The target is an EthD family reductase from Sphingomonas.

Target sequence: MYKIVCLIRRLPGVTPEAFRAHYEGVHAPLALSIMPALRSRVRRYVRRFPDPLAGQVDFDVMMEMWFDDKASHEAALADLSNPDVAARIAADEAHFLDRATMRVFAVEECDSLLP

Starting binder sequence: MSEDKKKRIKFITDIYIEQMEFLKDRLNEVDPNDEEARGAIIRNMADSTVLYVMLVLMVIKSN

Co-folded model of the target and the binder:
Amino acid sequence: MYKIVCLIRRLPGVTPEAFRAHYEGVHAPLALSIMPALRSRVRRYVRRFPDPLAGQVDFDVMMEMWFDDKASHEAALADLSNPDVAARIAADEAHFLDRATMRVFAVEECDSLLP
Amino acid sequence: MSEDKKKRIKFITDIYIEQMEFLKDRLNEVDPNDEEARGAIIRNMADSTVLYVMLVLMVIKSN
């Protein structure tokens, strides 16, 4: 699996509740509806909203997308090469997230052997 | 420029105008002494403008 993580902070003035409600009710459905390459290739598309247990957490969501491989990830974003699609996605993002805070990276998982 | 390109540029421009109006309203609503919040909104306005210019250029250059 090729796993992408994105850490994002909410736009100032947006509450944590409004941020989550918009992501789940509007943004994620929009992305799946207008990005068919993403919809067909993503194996997991998940938003994880932190509940801090200790210390400060400096993001409001950890979003993950899982793909079969790196090439599948690249192909999944093909619809963003259409300026109309890119404009609609970016416009929706501007309503609820601070786009400059997006930190996007791939992860390598190293599991412990558990009983 | 083709009528199709003109329609696509109008679509993208209408979206950009709505974004900027929303962000302007947000800027007027946050605490004027909250420099971090104000700076974040202004940065998002700048990022939206750069993206808008890039998207318009992509439409103009498309075949």

Nothing here comes from the lab: every structure and every outcome is a computed prediction.

## Step 1: R26H

R26H, in the binder's first helix, is predicted to boost binding. Arginine only grazes the target's loop residues L11 and P12, whereas histidine rests against L11 and G13 and hydrogen bonds to the backbone of P12. The compact ring seems to fit this loop well enough to outweigh losing binder L23's contact with target L11 and binder E36's salt bridge to target R9. The change is kept.

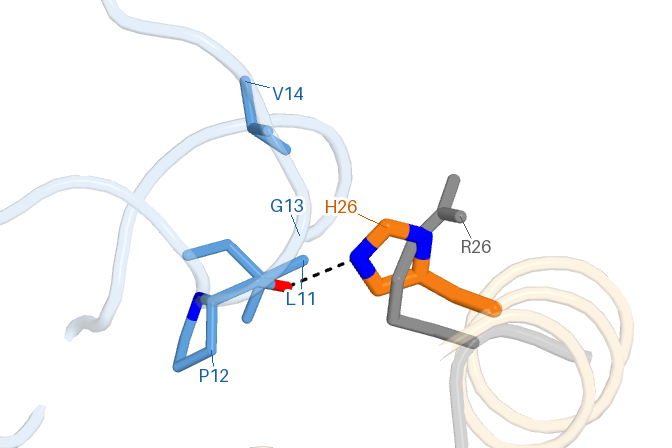
R26H beside target L11, P12, G13 and V14, with the old side chain gray, the new one orange and target residues blue. These views use one predicted model apiece and draw its polar contacts as dashes; the discussion ignores those that don't recur across predictions.

## Step 2: N44S

With N44S, in the second helix, the binder is predicted to bind far more weakly than the best design so far. Asparagine hydrogen bonds to target D98 and the backbone of R99. Serine, probably too short to reach them, merely brushes target A94. N44 stays.

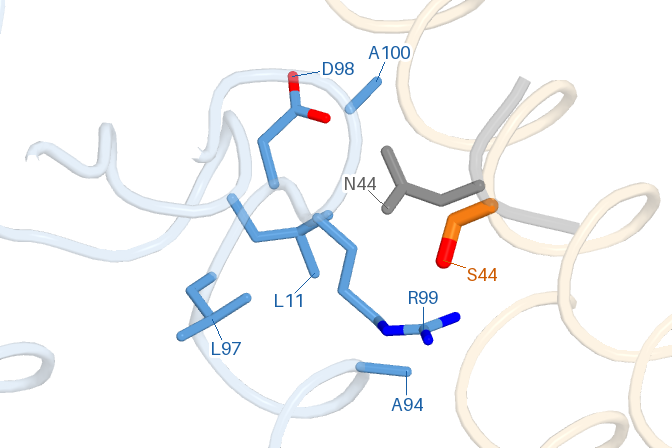
N44S with target A94, D98, R99 and their neighbors.

## Step 3: N44E

At the same position, N44E is predicted to be very damaging. The variant has no reliable modelled placement, so its contacts are unknown. Glutamate cannot donate hydrogen bonds as asparagine does, and target D98 may repel its charge. The change is dropped.

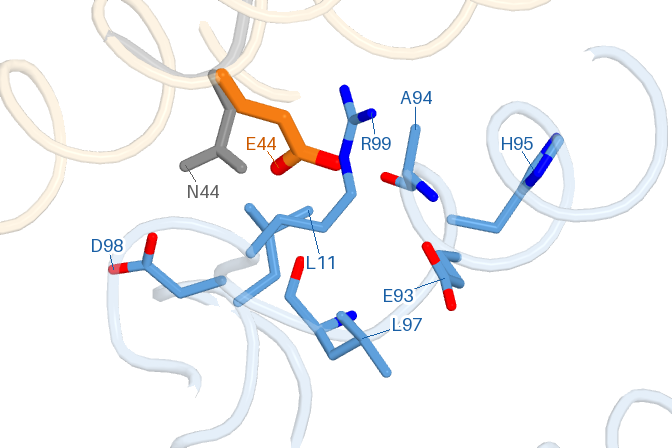
N44E laid onto the earlier design's pose, near target E93, A94, D98 and R99.

## Step 4: E18S

E18S, in the first helix, is predicted to diminish binding sharply. Glutamate hydrogen bonds to target H95, while the shorter serine finds no lasting partner. Binder R8 also loses a hydrogen bond to target N82. E18 is retained.

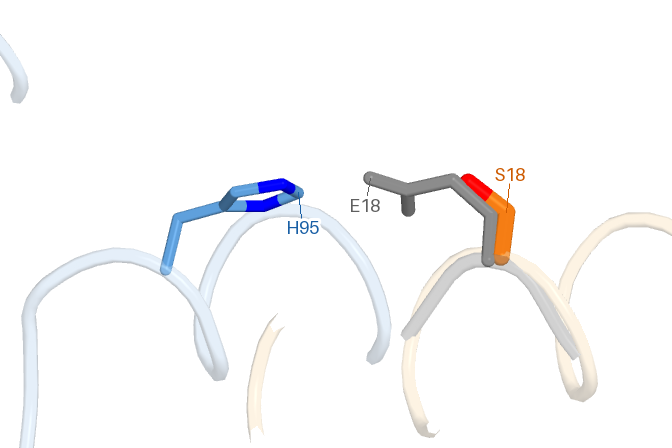
E18S beside target H95.

## Step 5: E18A

E18A is also predicted to be highly damaging and is discarded. The bond to target H95 again disappears, and binder N44 trades its bond to target D98 for one to the backbone of L97. Since alanine suits helices well, both replacements probably suffer from lacking glutamate's reach and carboxylate.

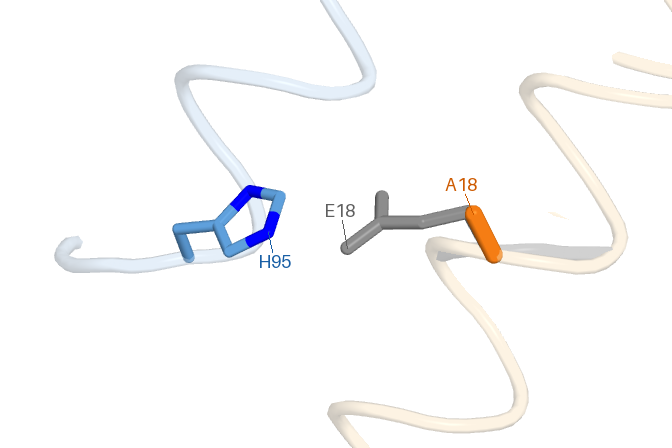
E18A beside target H95.

## Step 6: R8L

Early in the first helix, R8L is predicted to diminish binding greatly. Arginine forms a salt bridge with target D84 and a hydrogen bond with N82. Leucine just leans on D84, offering a nonpolar surface to a charge that likely prefers a positive partner. R8 stays.

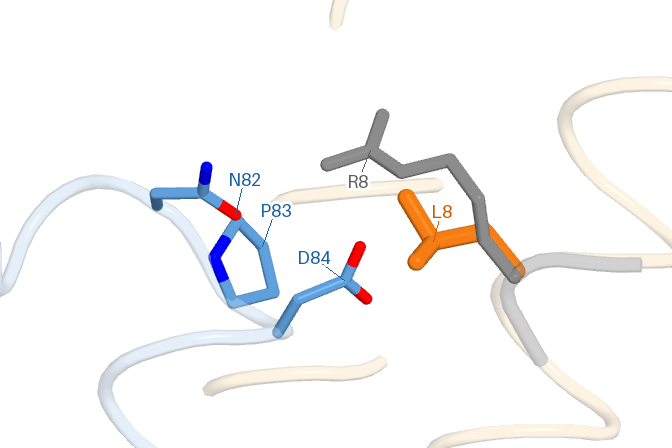
R8L with target N82, P83 and D84.

## Step 7: F22M

The F22M variant, altered in the first helix, is predicted to bind more weakly and is set aside. Both side chains lie against target H95. Binder L23, V30 and I41 gain contacts with target L11 or P12, but binder R8, E18 and H26 lose hydrogen bonds, suggesting an unfavorable shift across the interface.

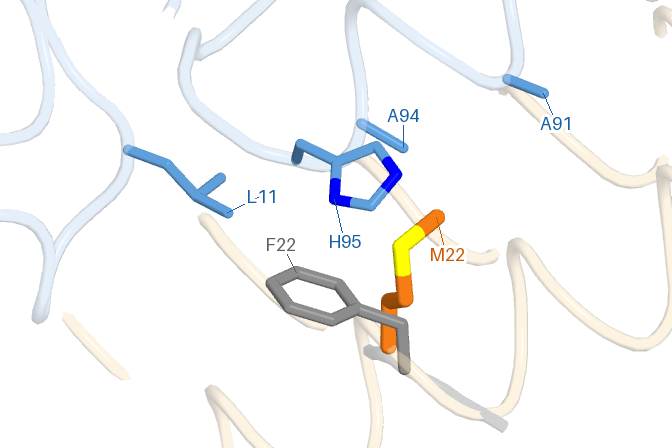
F22M among target L11, A91, A94 and H95.

## Step 8: H26Y

H26Y, late in the first helix, is predicted to be severely damaging. Tyrosine keeps histidine's contacts, touches target V14 and adds hydrogen bonds to the backbone of G13 and V14, while binder R8 loses its bond to target N82. These contacts do not readily explain so large a drop. H26 remains.

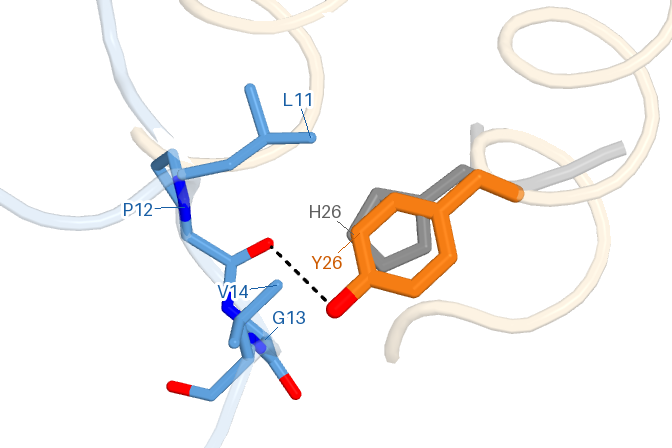
H26Y against target L11, P12, G13 and V14.

## Step 9: N44Q

In the second helix, N44Q is predicted to be advantageous. Glutamine gives up the bond to target D98, keeps the one to R99's backbone, adds others to the backbone of A94 and L97, and nestles against A94. Taken with serine and glutamate, this suggests that the site favors a long, neutral side chain able to donate hydrogen bonds. Q44 joins H26 in the best design so far.

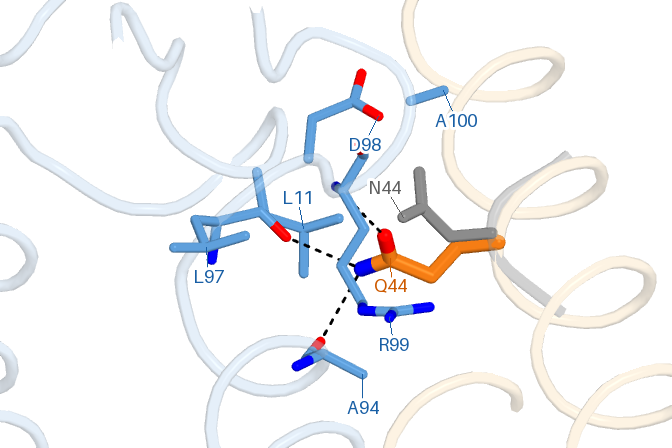
N44Q with target A94, L97, D98 and R99.

## Step 10: I15E

I15E, midway along the first helix, is predicted to be tolerated, with no clear gain. Isoleucine touches target A87, whereas glutamate touches A91, a helical turn away. Exchanging one small contact for another apparently costs little. The design keeps I15.

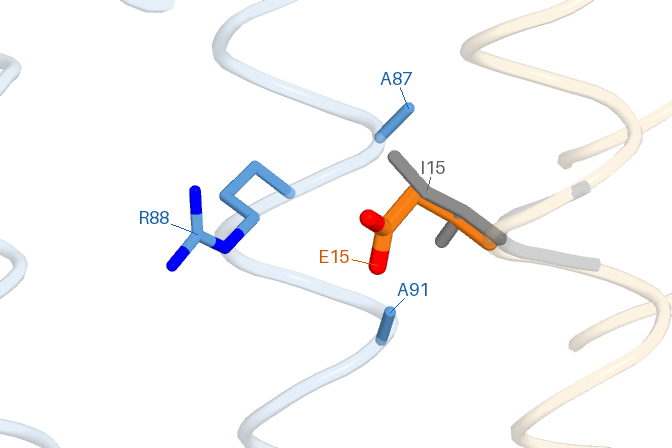
I15E near target A87, R88 and A91.

## Step 11: F22T

F22T is predicted to leave binding about unchanged and is not adopted. Threonine, like phenylalanine, contacts target H95. Binder E18 and H26 lose their bonds to target H95 and P12, and binder L23 replaces Q19 against target A94. New hydrogen bonds from binder Q19 and H26 to the target backbone at A90 and A94 may compensate.

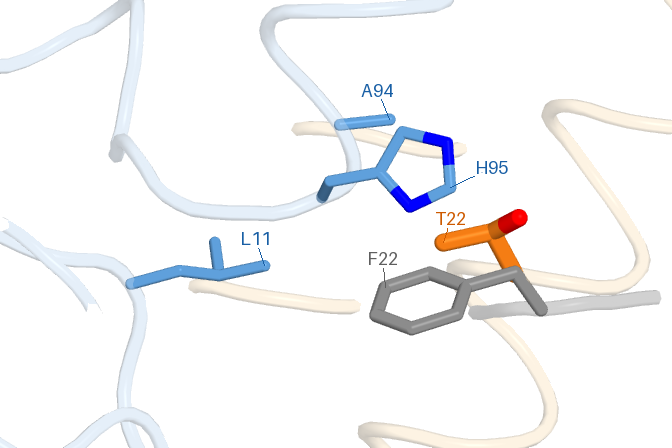
F22T with target L11, A94 and H95.

## Step 12: Q19E

With Q19E, in the first helix, the design is predicted to bind more tightly. Glutamate preserves glutamine's contacts with target A91 and A94 and also reaches H95. The two side chains are similar in size, so the negative charge may be what helps, perhaps by complementing that histidine. The change is carried forward.

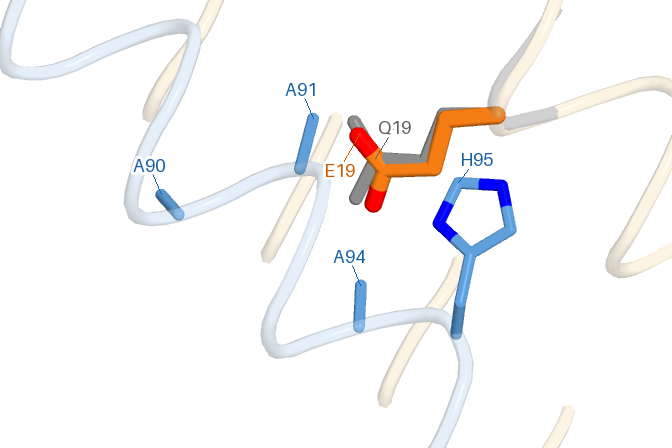
Q19E alongside target A90, A91, A94 and H95.

## Step 13: L55I

L55I, late in the second helix, is predicted to diminish binding steeply. Both isomers sit against target P83, A86 and A87, so local contacts do not explain the loss. Branching nearer the backbone may nudge the helices: binder E19 leaves target H95 for a salt bridge with R99, and binder Q44 meets target L11. L55 is retained.

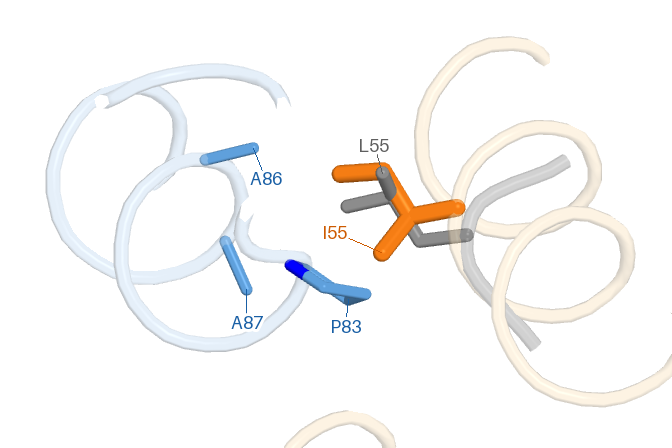
L55I against target P83, A86 and A87.

## Step 14: F22L

Back in the first helix, F22L is predicted to be very damaging and is rejected. Leucine contacts target P29 and L30 instead of H95. Binder E18 and E19 lose their contacts with that histidine, and binder H26 its bond to target P12, suggesting that the binder settles differently.

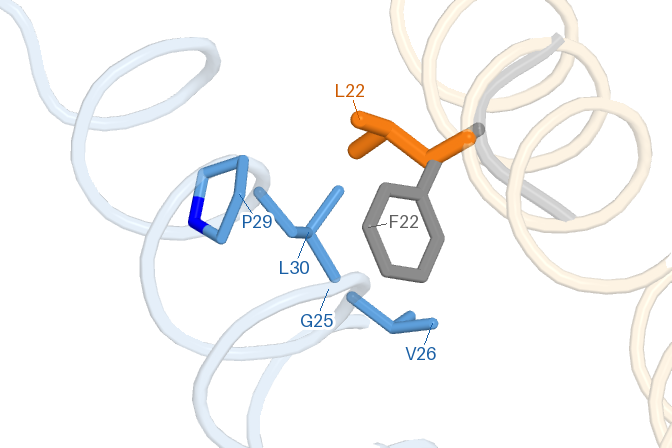
F22L near target G25, V26, P29 and L30, with the old binder laid onto the new pose.

## Step 15: F22S

The F22S variant is predicted to bind much more weakly. Serine replaces the ring's packing against target H95 with a hydrogen bond. Binder I15, H26 and V30 gain contacts, but R8, E19 and H26 lose links to target N82, H95 and P12, respectively. Serine may offer too little nonpolar surface, although threonine's milder result predates Q19E and is not directly comparable. F22 stays.

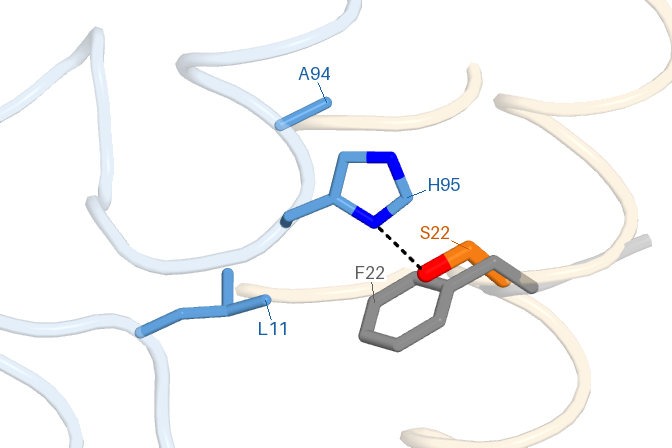
F22S with target L11, A94 and H95.

## Step 16: R8Y

R8Y is predicted to diminish binding drastically and is dropped. The binder adopts a different pose, with tyrosine hydrogen bonding to target H22 and lying against it and H95. As with leucine, losing arginine's links to target N82 and D84 is a plausible cause.

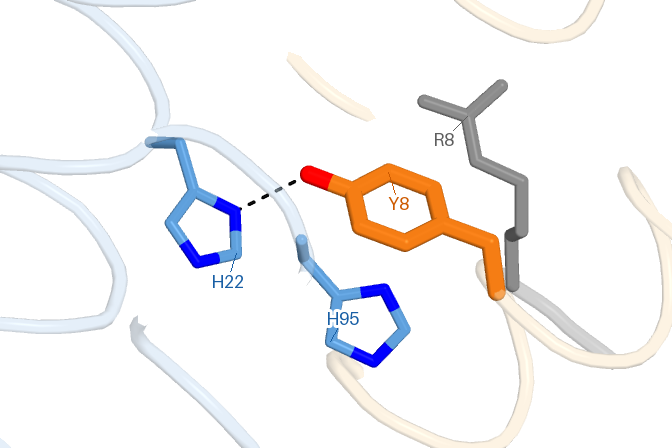
R8Y near target H22 and H95, with the old binder laid onto the new pose.

## Step 17: R43Y

In the second helix, R43Y is predicted to be strongly damaging. Either residue contacts target A100, but with tyrosine, binder E18 and E19 lose their contacts with target H95. Binder E19 and D47 gain salt bridges to target R99, and binder Q44 touches target L11, apparently without making up the loss. R43 is kept.

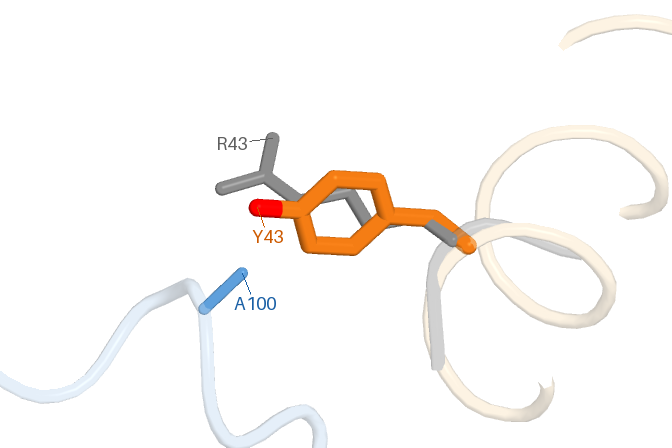
R43Y beside target A100.

## What the target wants from a binder

The best design overall combines R26H, N44Q and Q19E. Its modelled interface is confident, and it is predicted to bind far more tightly than the starting design.

Final binder sequence: MSEDKKKRIKFITDIYIEEMEFLKDHLNEVDPNDEEARGAIIRQMADSTVLYVMLVLMVIKSN

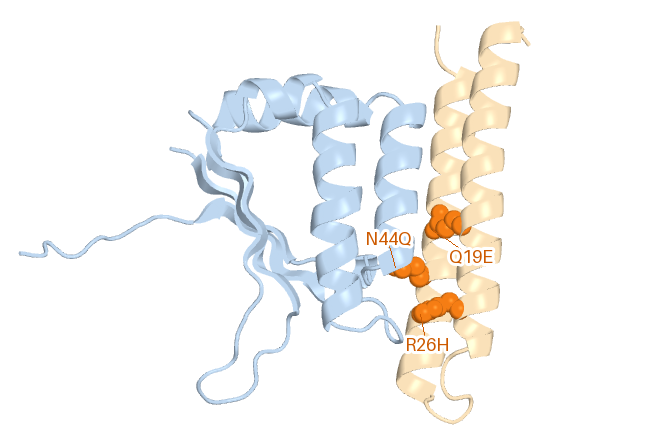
The final complex, with the target pale blue, the binder pale orange and the side chains from Q19E, R26H and N44Q as orange spheres.

On the binder's first helix, the predictions favor arginine at 8 for target N82 and D84, glutamates at 18 and 19 around target H95, and histidine at 26 against the target's L11 to G13 loop. Phenylalanine is the safest choice at 22, although threonine is tolerated in the design where it is tried. Position 15 accepts either isoleucine or glutamate.

On the second helix, they favor glutamine's long, neutral amide at 44 for the target backbone at A94, L97 and R99, and arginine at 43 beside target A100. Leucine at 55 covers the target's nonpolar patch of P83, A86 and A87. Binder I12, M58 and V59 also touch that patch, though their importance is untested.

The predictions argue against removing the charge at 8, shortening 18, or placing serine or glutamate at 44. They also disfavor methionine, leucine or serine at 22, tyrosine at 26 or 43, and even isoleucine at 55. Neither a conservative change nor an added contact guarantees a better prediction, so each change is best judged by what happens across the whole interface.